Editing a minibinder against a RelE/StbE family toxin

The target is a type II toxin-antitoxin system mRNA interferase toxin of the RelE/StbE family, from a Myxococcales bacterium.

Target sequence: MNLTRRVQKQILKLPAHVQRKLLTWSRMVGKLGLEEVRKVPGWHDEPLVGPRRDSRSIRLSRAYRAMYRVVQDRGEEVVSVEEVNKHDY

Starting binder: MTEEERQERFRKAYAKIAEEILKRGLSGVERVEPTYEEDGDDAFLRARFKNAEGNVVLDLDLDEDDVEGGEAIIDPLLAAIEVVTFTLSGVSLN

Modelled complex:
């Protein structure tokens, strides 16, 4: 999983349980691949529309979501987490 | 749903997952100790996985989305748990 420095700083500011949820997802993806993880209902893995249509979101908690896309890195598909947002309050 | 009903649903989901984790004998994990946690509007059950020395080697949270997933989350979660240590500041992600 690839993270920019900006996204790394976003992650470190999240509540600890949200951080652990993202890491759990990353481990699932690493072991099973995205296709299998997308079948798990609790993640709510959905495509974005409009200008971000190559990106997808997952739900980390009631308030937090992560956006990601799949990129090529040295000939391999790599998950790149692009943003972690507090959805609403 | 009452707060007591929510906690009982989390406890039941946790019991299934903990039973499977311990039954499969994951490397480095000897037992799992749950605690119920709240943070703002988020409620979750924190599953602490411990090694033979009693040190926490992995924390996993089970929340309402995991309860929604039911038994479907168990195999993916077990596949994810093979890692015995975790921190975002020092984690190597593939």
């Amino acid at each position: 999983m690839n993270l920019t420095r900006r996204v790394q700083k976003q992650i470190l500011k999240l509540p600890a349980h949200v951080q652990r949820k993202l890491l759990t997802w990353s481990r699932m993806v690493g072991k099973l691949g995205l296709e299998e993880v997308r079948k798990v209902p609790g993640w709510h893995d959905e495509p974005l529309v409009g200008p971000r249509r190559d990106s997808r979101s997952i739900r980390l908690s009631r308030a937090y979501r992560a956006m990601y896309r799949v990129v090529q890195d040295r000939g391999e598909e790599v998950v790149s987490v692009e943003e972690v947002n507090k959805h609403d309050y | 749903m009452t707060e007591e009903e929510r906690q009982e649903r989390f406890r039941k989901a946790y019991a299934k997952i903990a039973e499977e984790i311990l039954k499969r004998g994951l490397s480095g994990v000897e037992r799992v100790e749950p605690t119920y946690e709240e943070d703002g509007d988020d409620a979750f059950l924190r599953a602490r996985f411990k090694n033979a020395e009693g040190n926490v080697v992995l924390d996993l949270d089970l929340d309402e989305d995991d309860v929604e997933g039911g038994e479907a989350i168990i195999d993916p979660l077990l596949a994810a748990i093979e890692v015995v240590t975790f921190t975002l500041s020092g984690v190597s992600l593939n």

All structures and binding effects described here are computed, and none has been measured.

Mutant 1. With p.Phe44Tyr, p.Arg46Lys and p.Glu64Asn, predicted affinity is lower, so the starting binder remains the template. No reliable pose emerges. In the template, Phe44 rests against target His17, Arg46 sits near the like-charged target Arg20, and Glu64 forms salt bridges with target Arg59 and Arg62. Neutral asparagine cannot supply that charge, one possible cause.

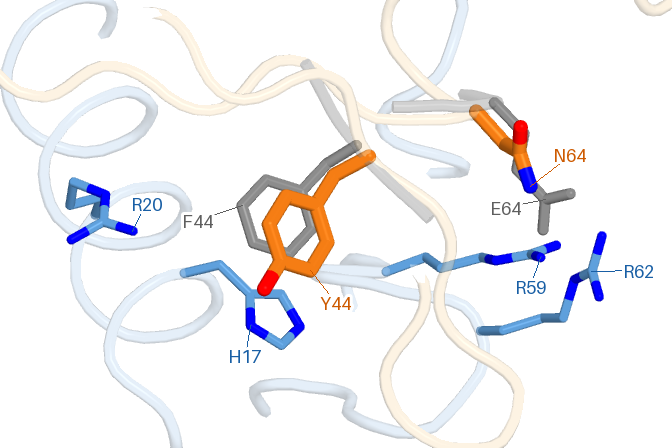
The edits p.Phe44Tyr and p.Glu64Asn with target His17, Arg20, Arg59 and Arg62; old side chains are gray, new ones orange and target residues blue. Here and below, any dashes link polar atoms that lie close in one sampled model; the text counts only contacts that most of the models share.

Mutant 2. Combining p.Phe44Thr, p.Arg46Gln and p.Pro76Val is expected to hurt, and the template stays. Glutamine removes a positive charge near target Arg20, but the other edits replace the rings lying against target His17 and against Met28, Leu32 and Val40. The pose is too uncertain to apportion blame.

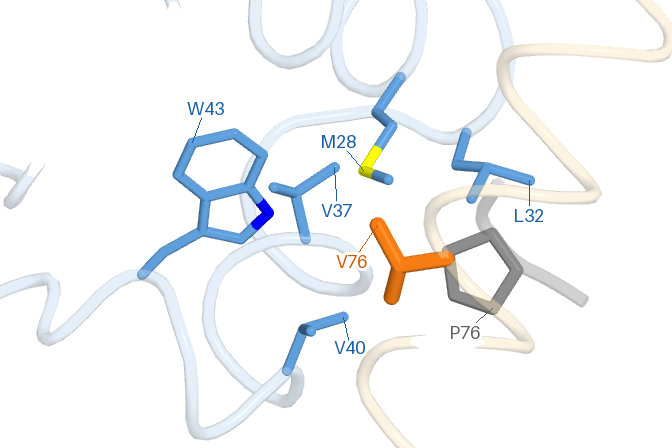
The edit p.Pro76Val, overlaid on the earlier pose, with target Met28, Leu32 and Val40.

Mutant 3. The set p.Phe44Leu, p.Glu68Ser and p.Leu93Tyr underperforms in silico and is dropped. Again the binder cannot be placed reliably. Serine may be too short to keep Glu68's hydrogen bond to target His44, while Leu93 only grazes the target. Every Phe44 replacement so far fares poorly, though always alongside other edits.

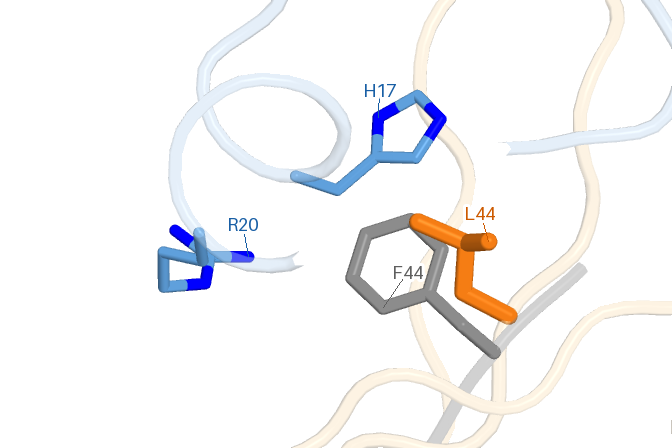
The edit p.Phe44Leu with target His17 and Arg20.

Mutant 4. Together, p.Asp39Glu and p.Gly69Ser are predicted to stabilize the complex greatly, and this becomes the template. On the binder's first strand, the longer Glu39 keeps touching target His17, adds a hydrogen bond to it and reaches Pro15. In the second helix, Ser69 lies against target Pro41 and hydrogen-bonds to the Gly42 backbone. Either or both may explain the gain, despite lost packing at binder Asp61 and Val83.

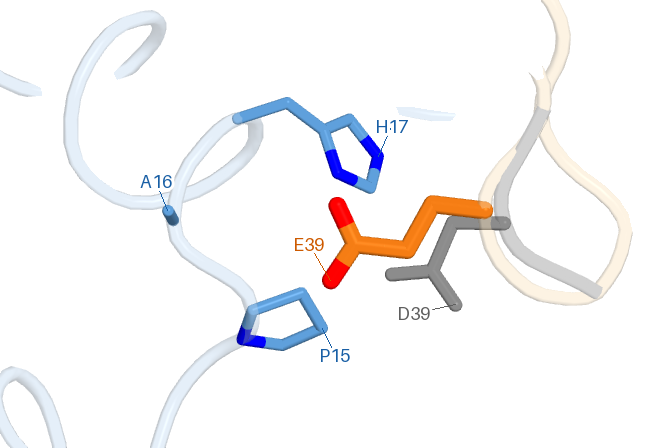
The edit p.Asp39Glu with target Pro15, Ala16 and His17.

Mutant 5. The edit p.Asp61Asn leaves predicted affinity about unchanged and is not kept. This strand position trades a salt bridge with target Arg20 for a hydrogen bond and packing there, plus a hydrogen bond to the target's His17 backbone. A neutral polar group apparently serves as well as the acid.

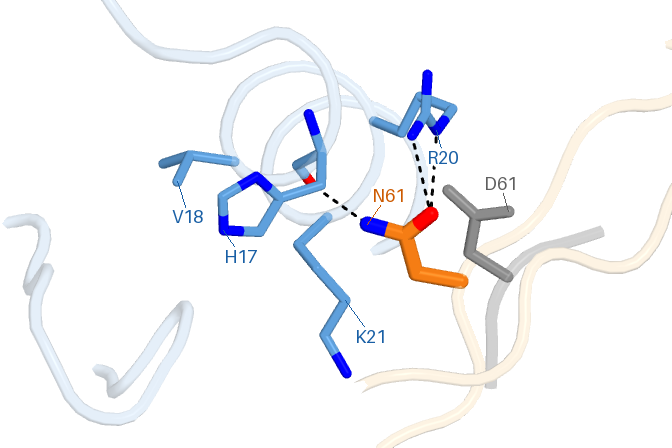
The edit p.Asp61Asn with target His17, Arg20 and Lys21.

Mutant 6. With p.Gly40Asp, p.Leu60Phe and p.Ala79Val, the binder performs about the same in silico, so the template stands. Asp40 and Phe60 merely brush the target, and Val79 meets target Lys31 and Leu32 just as alanine does. Binder Glu64 loses its salt bridge to target Arg59 without evident net cost.

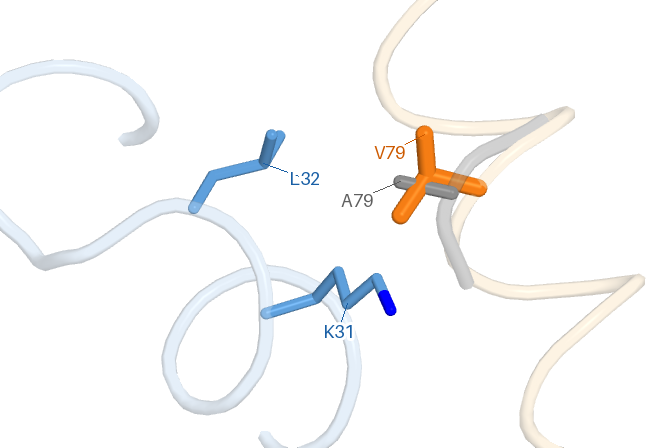
The edit p.Ala79Val with target Lys31 and Leu32.

Mutant 7. The edit p.Leu88Glu is expected to make little difference and is left behind. Neither side chain at this third-helix position makes lasting contact with the target, which fits the outcome.

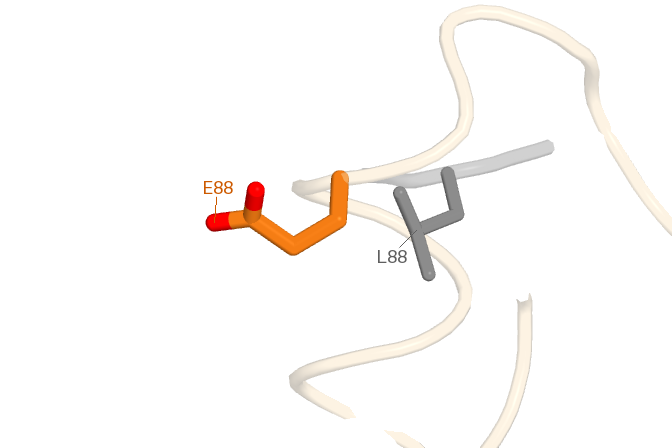
The edit p.Leu88Glu, with the old binder overlaid on the new pose and no target residue close enough to draw.

Mutant 8. The pair p.Leu77Phe and p.Ala79Thr is predicted to destabilize the complex severely and is discarded. Phe77 keeps target Met28 and adds Thr24, Thr79 keeps target Lys31 and Leu32, and binder Pro76 loses target Val40. The bulky ring may unseat the third helix, or threonine's hydroxyl may suit a spot that tolerates valine poorly.

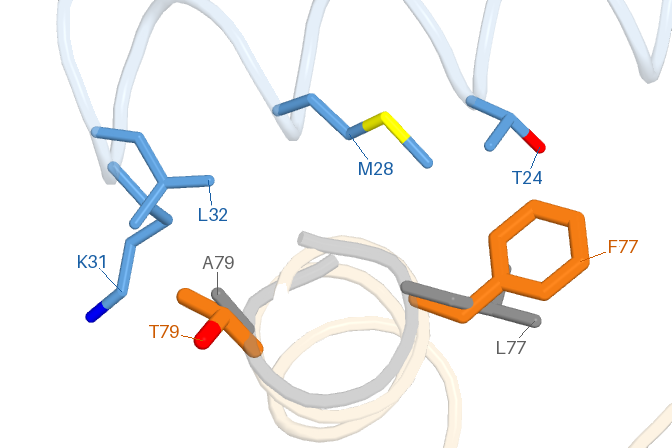
The edits p.Leu77Phe and p.Ala79Thr with target Thr24, Met28, Lys31 and Leu32.

Mutant 9. Predicted affinity is much lower with p.Asp41Gly, p.Pro76Leu and p.Ala80Leu, and the template holds. Loop position 41 scarcely meets the target either way, and Leu76 retains proline's partners. Leu80 keeps target Arg27 but exchanges Met28 for Thr24. Enlarging neighboring helix positions together might disturb the fit, but the contacts do not settle this.

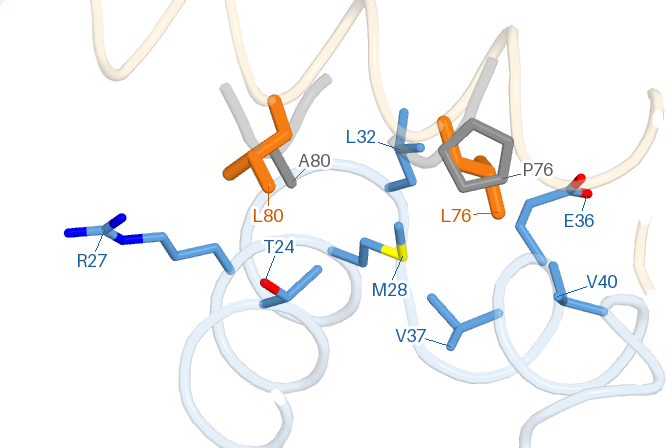
The edits p.Pro76Leu and p.Ala80Leu with target Thr24, Arg27, Met28, Leu32 and Val40.

Mutant 10. On its own, p.Asp63Trp is expected to hurt badly and is rejected. Asp63, in a binder loop, forms a salt bridge with target Lys21, whereas the tryptophan version finds no dependable pose. Lost charge, added bulk or both are likely responsible.

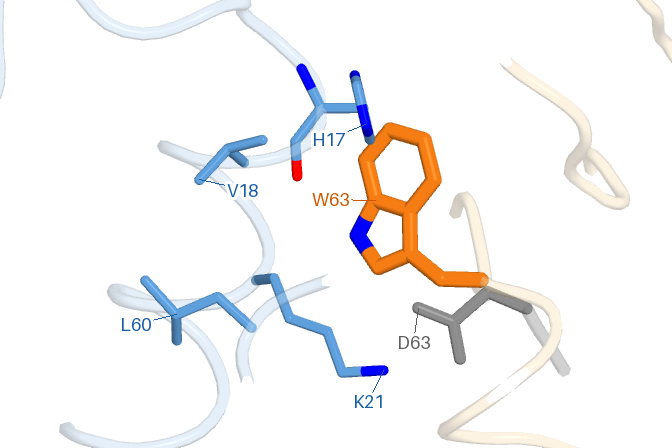
The edit p.Asp63Trp, overlaid on the earlier pose, with target His17, Val18 and Lys21.

Mutant 11. The single edit p.Pro76Ala underperforms in silico, leaving the template in place. Alanine keeps target Met28 but loses Leu32 and Val40, although binder Ala72 picks up Val40. Since the valine and leucine mutants also fare poorly, proline's particular shape may matter more than nonpolar bulk.

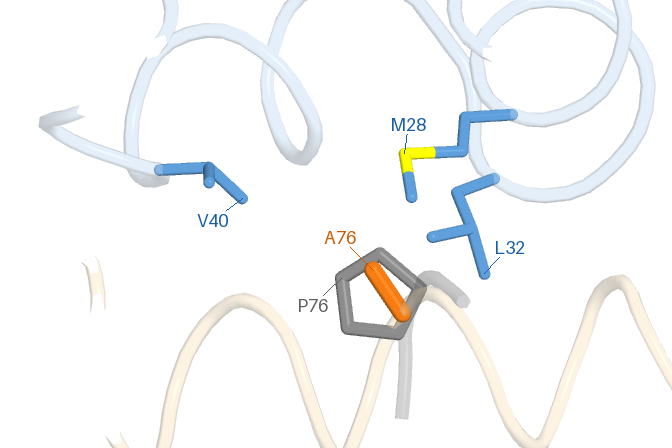
The edit p.Pro76Ala with target Met28, Leu32 and Val40.

Mutant 12. The combination p.Asp41Ala, p.Asp42Trp and p.Glu64His is predicted to destabilize the complex sharply and is not adopted. Position 41 has little contact to lose. Trp42 lies against target His17, Ser61 and Arg62 but lacks aspartate's hydrogen bonds to them, and His64 gives up the salt bridges to target Arg59 and Arg62. Packing seems a poor substitute for these polar interactions.

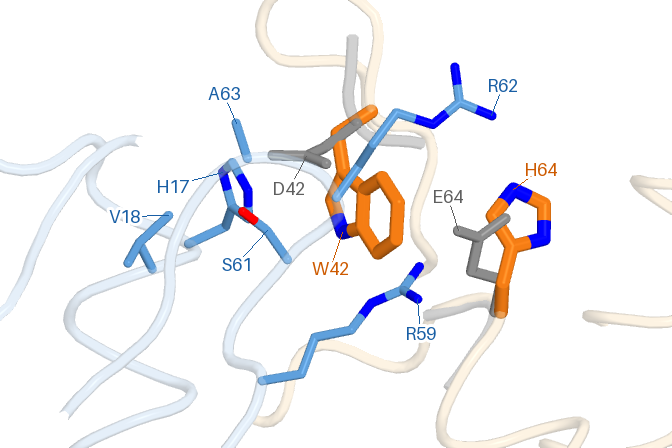
The edits p.Asp42Trp and p.Glu64His with target His17, Arg59, Ser61 and Arg62.

Mutant 13. Carrying p.Ala80Leu, p.Val91Phe and p.Leu93Phe, the binder outperforms the template in silico and replaces it. The pose shifts. Leu80 packs against target Arg27 and Met28 and adds a backbone hydrogen bond to Arg27, while neither phenylalanine holds a contact. Binder Glu39 gains hydrogen bonds to the target's Ala16 and His17 backbone, though Ser69 leaves target Pro41 and Pro76 leaves Val40. Leu80 also appears in mutant 9, so its value may depend on its neighbors, perhaps Pro76.

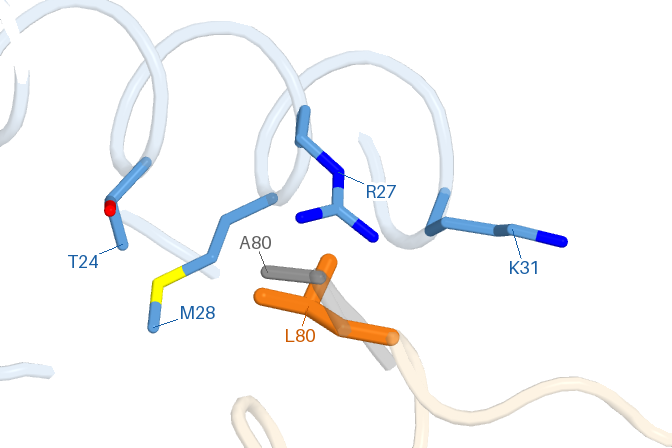
The edit p.Ala80Leu with target Thr24, Arg27, Met28 and Lys31.

Mutant 14. Introducing p.Asp42Glu, p.Asp63Phe and p.Ala79Thr is expected to hurt greatly, and the template is retained. No trustworthy pose results. In the template, Asp42 hydrogen-bonds to target Ser61 and the Arg62 backbone, Asp63 engages target His17 and Lys21, and Ala79 touches target Leu32. An aromatic ring at 63 is a plausible culprit, echoing mutant 10, but the other edits may contribute.

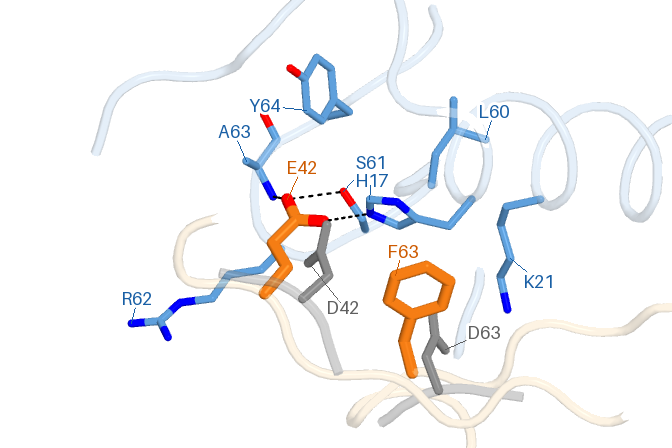
The edits p.Asp42Glu and p.Asp63Phe with target His17, Lys21, Ser61 and Arg62.

Mutant 15. Predicted affinity is higher with p.Gln7Glu, making this the new template. Position 7, in the first helix, has no lasting target contact before or after, and binder Glu68 loses its packing against target His44. The contacts do not explain the gain. Long-range attraction to the basic target is possible, although the charge added in mutant 7 brings no such benefit.

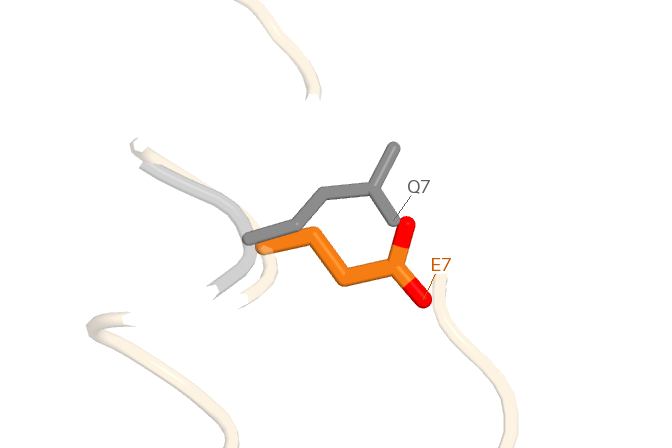
The edit p.Gln7Glu, with no target residue near enough to draw.

Mutant 16. The pair p.Asp59Asn and p.Glu64Ala underperforms in silico and is set aside. Asn59, on the third strand, has a hydrogen bond to target Arg20 in place of a salt bridge, and Ala64 loses target Arg59 and Arg62 entirely. Binder Glu39 also loosens its hold on target Ala16 and His17. Removing acids opposite arginines probably costs attraction.

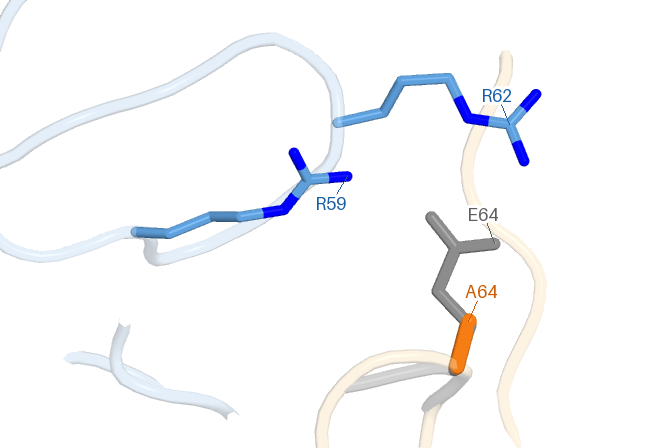
The edit p.Glu64Ala with target Arg59 and Arg62.

Mutant 17. With p.Glu64Tyr, p.Glu68Asn and p.Val83Glu, predicted affinity is far lower, and the template stays. Tyr64 loses target Arg59 and Arg62, and Asn68 loses the hydrogen bond to target His44. Glu83 only skims target Lys31, against which valine packs. Each edit weakens a contact, so the cost may be shared.

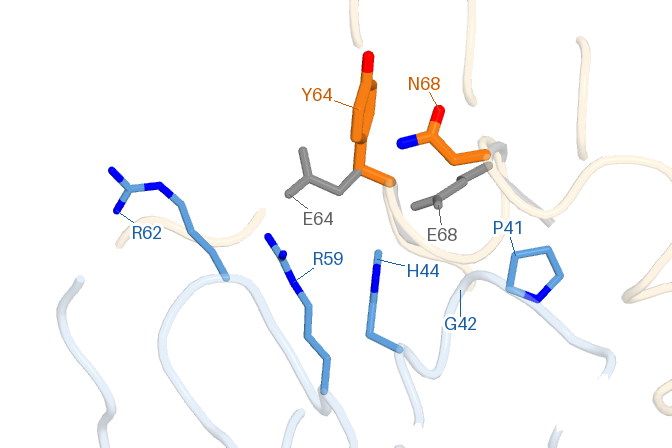
The edits p.Glu64Tyr and p.Glu68Asn with target His44, Arg59 and Arg62.

The best design overall is mutant 15, which far outperforms the starting binder in silico and has a confidently predicted interface. It carries p.Gln7Glu, p.Asp39Glu, p.Gly69Ser, p.Ala80Leu, p.Val91Phe and p.Leu93Phe.

Final binder: MTEEEREERFRKAYAKIAEEILKRGLSGVERVEPTYEEEGDDAFLRARFKNAEGNVVLDLDLDEDDVESGEAIIDPLLALIEVVTFTLSGFSFN

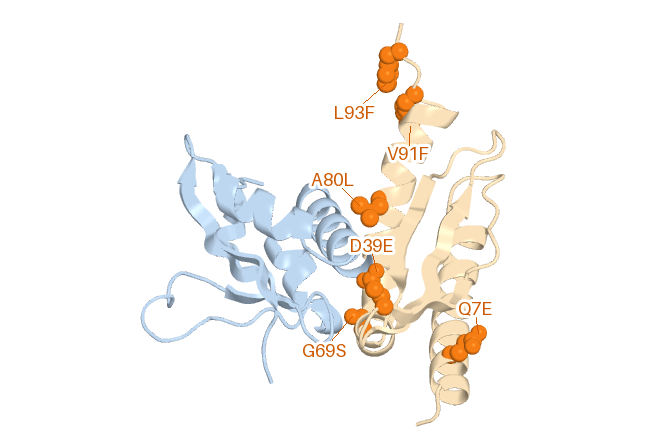
The final complex, with the target pale blue, the binder pale orange and side chains that differ from the start as orange spheres.

For this target, the predictions favor acids facing its basic residues: binder Asp63 and Asp66 at Lys21, Glu64 and Asp65 around Arg59 and Arg62, and Asp59 and Asp61 at Arg20, where asparagine also serves at 61. They favor hydrogen bonds from binder Glu39, Asp42, Glu68 and Ser69 to target His17, Ser61, His44 and Gly42, respectively, with binder Phe44 against His17. Along the third helix, they favor nonpolar binder residues Ile73, Pro76, Leu77, Ala79, Leu80 and Val83 over target Arg27, Met28, Lys31 and Leu32.

The clearest edits to avoid, each computed alone, are tryptophan at binder position 63 and alanine at 76. Replacing Asp42, Phe44, Glu64 or Glu68, or introducing Phe77 or Thr79, also looks unfavorable, though that evidence comes only from combined edits.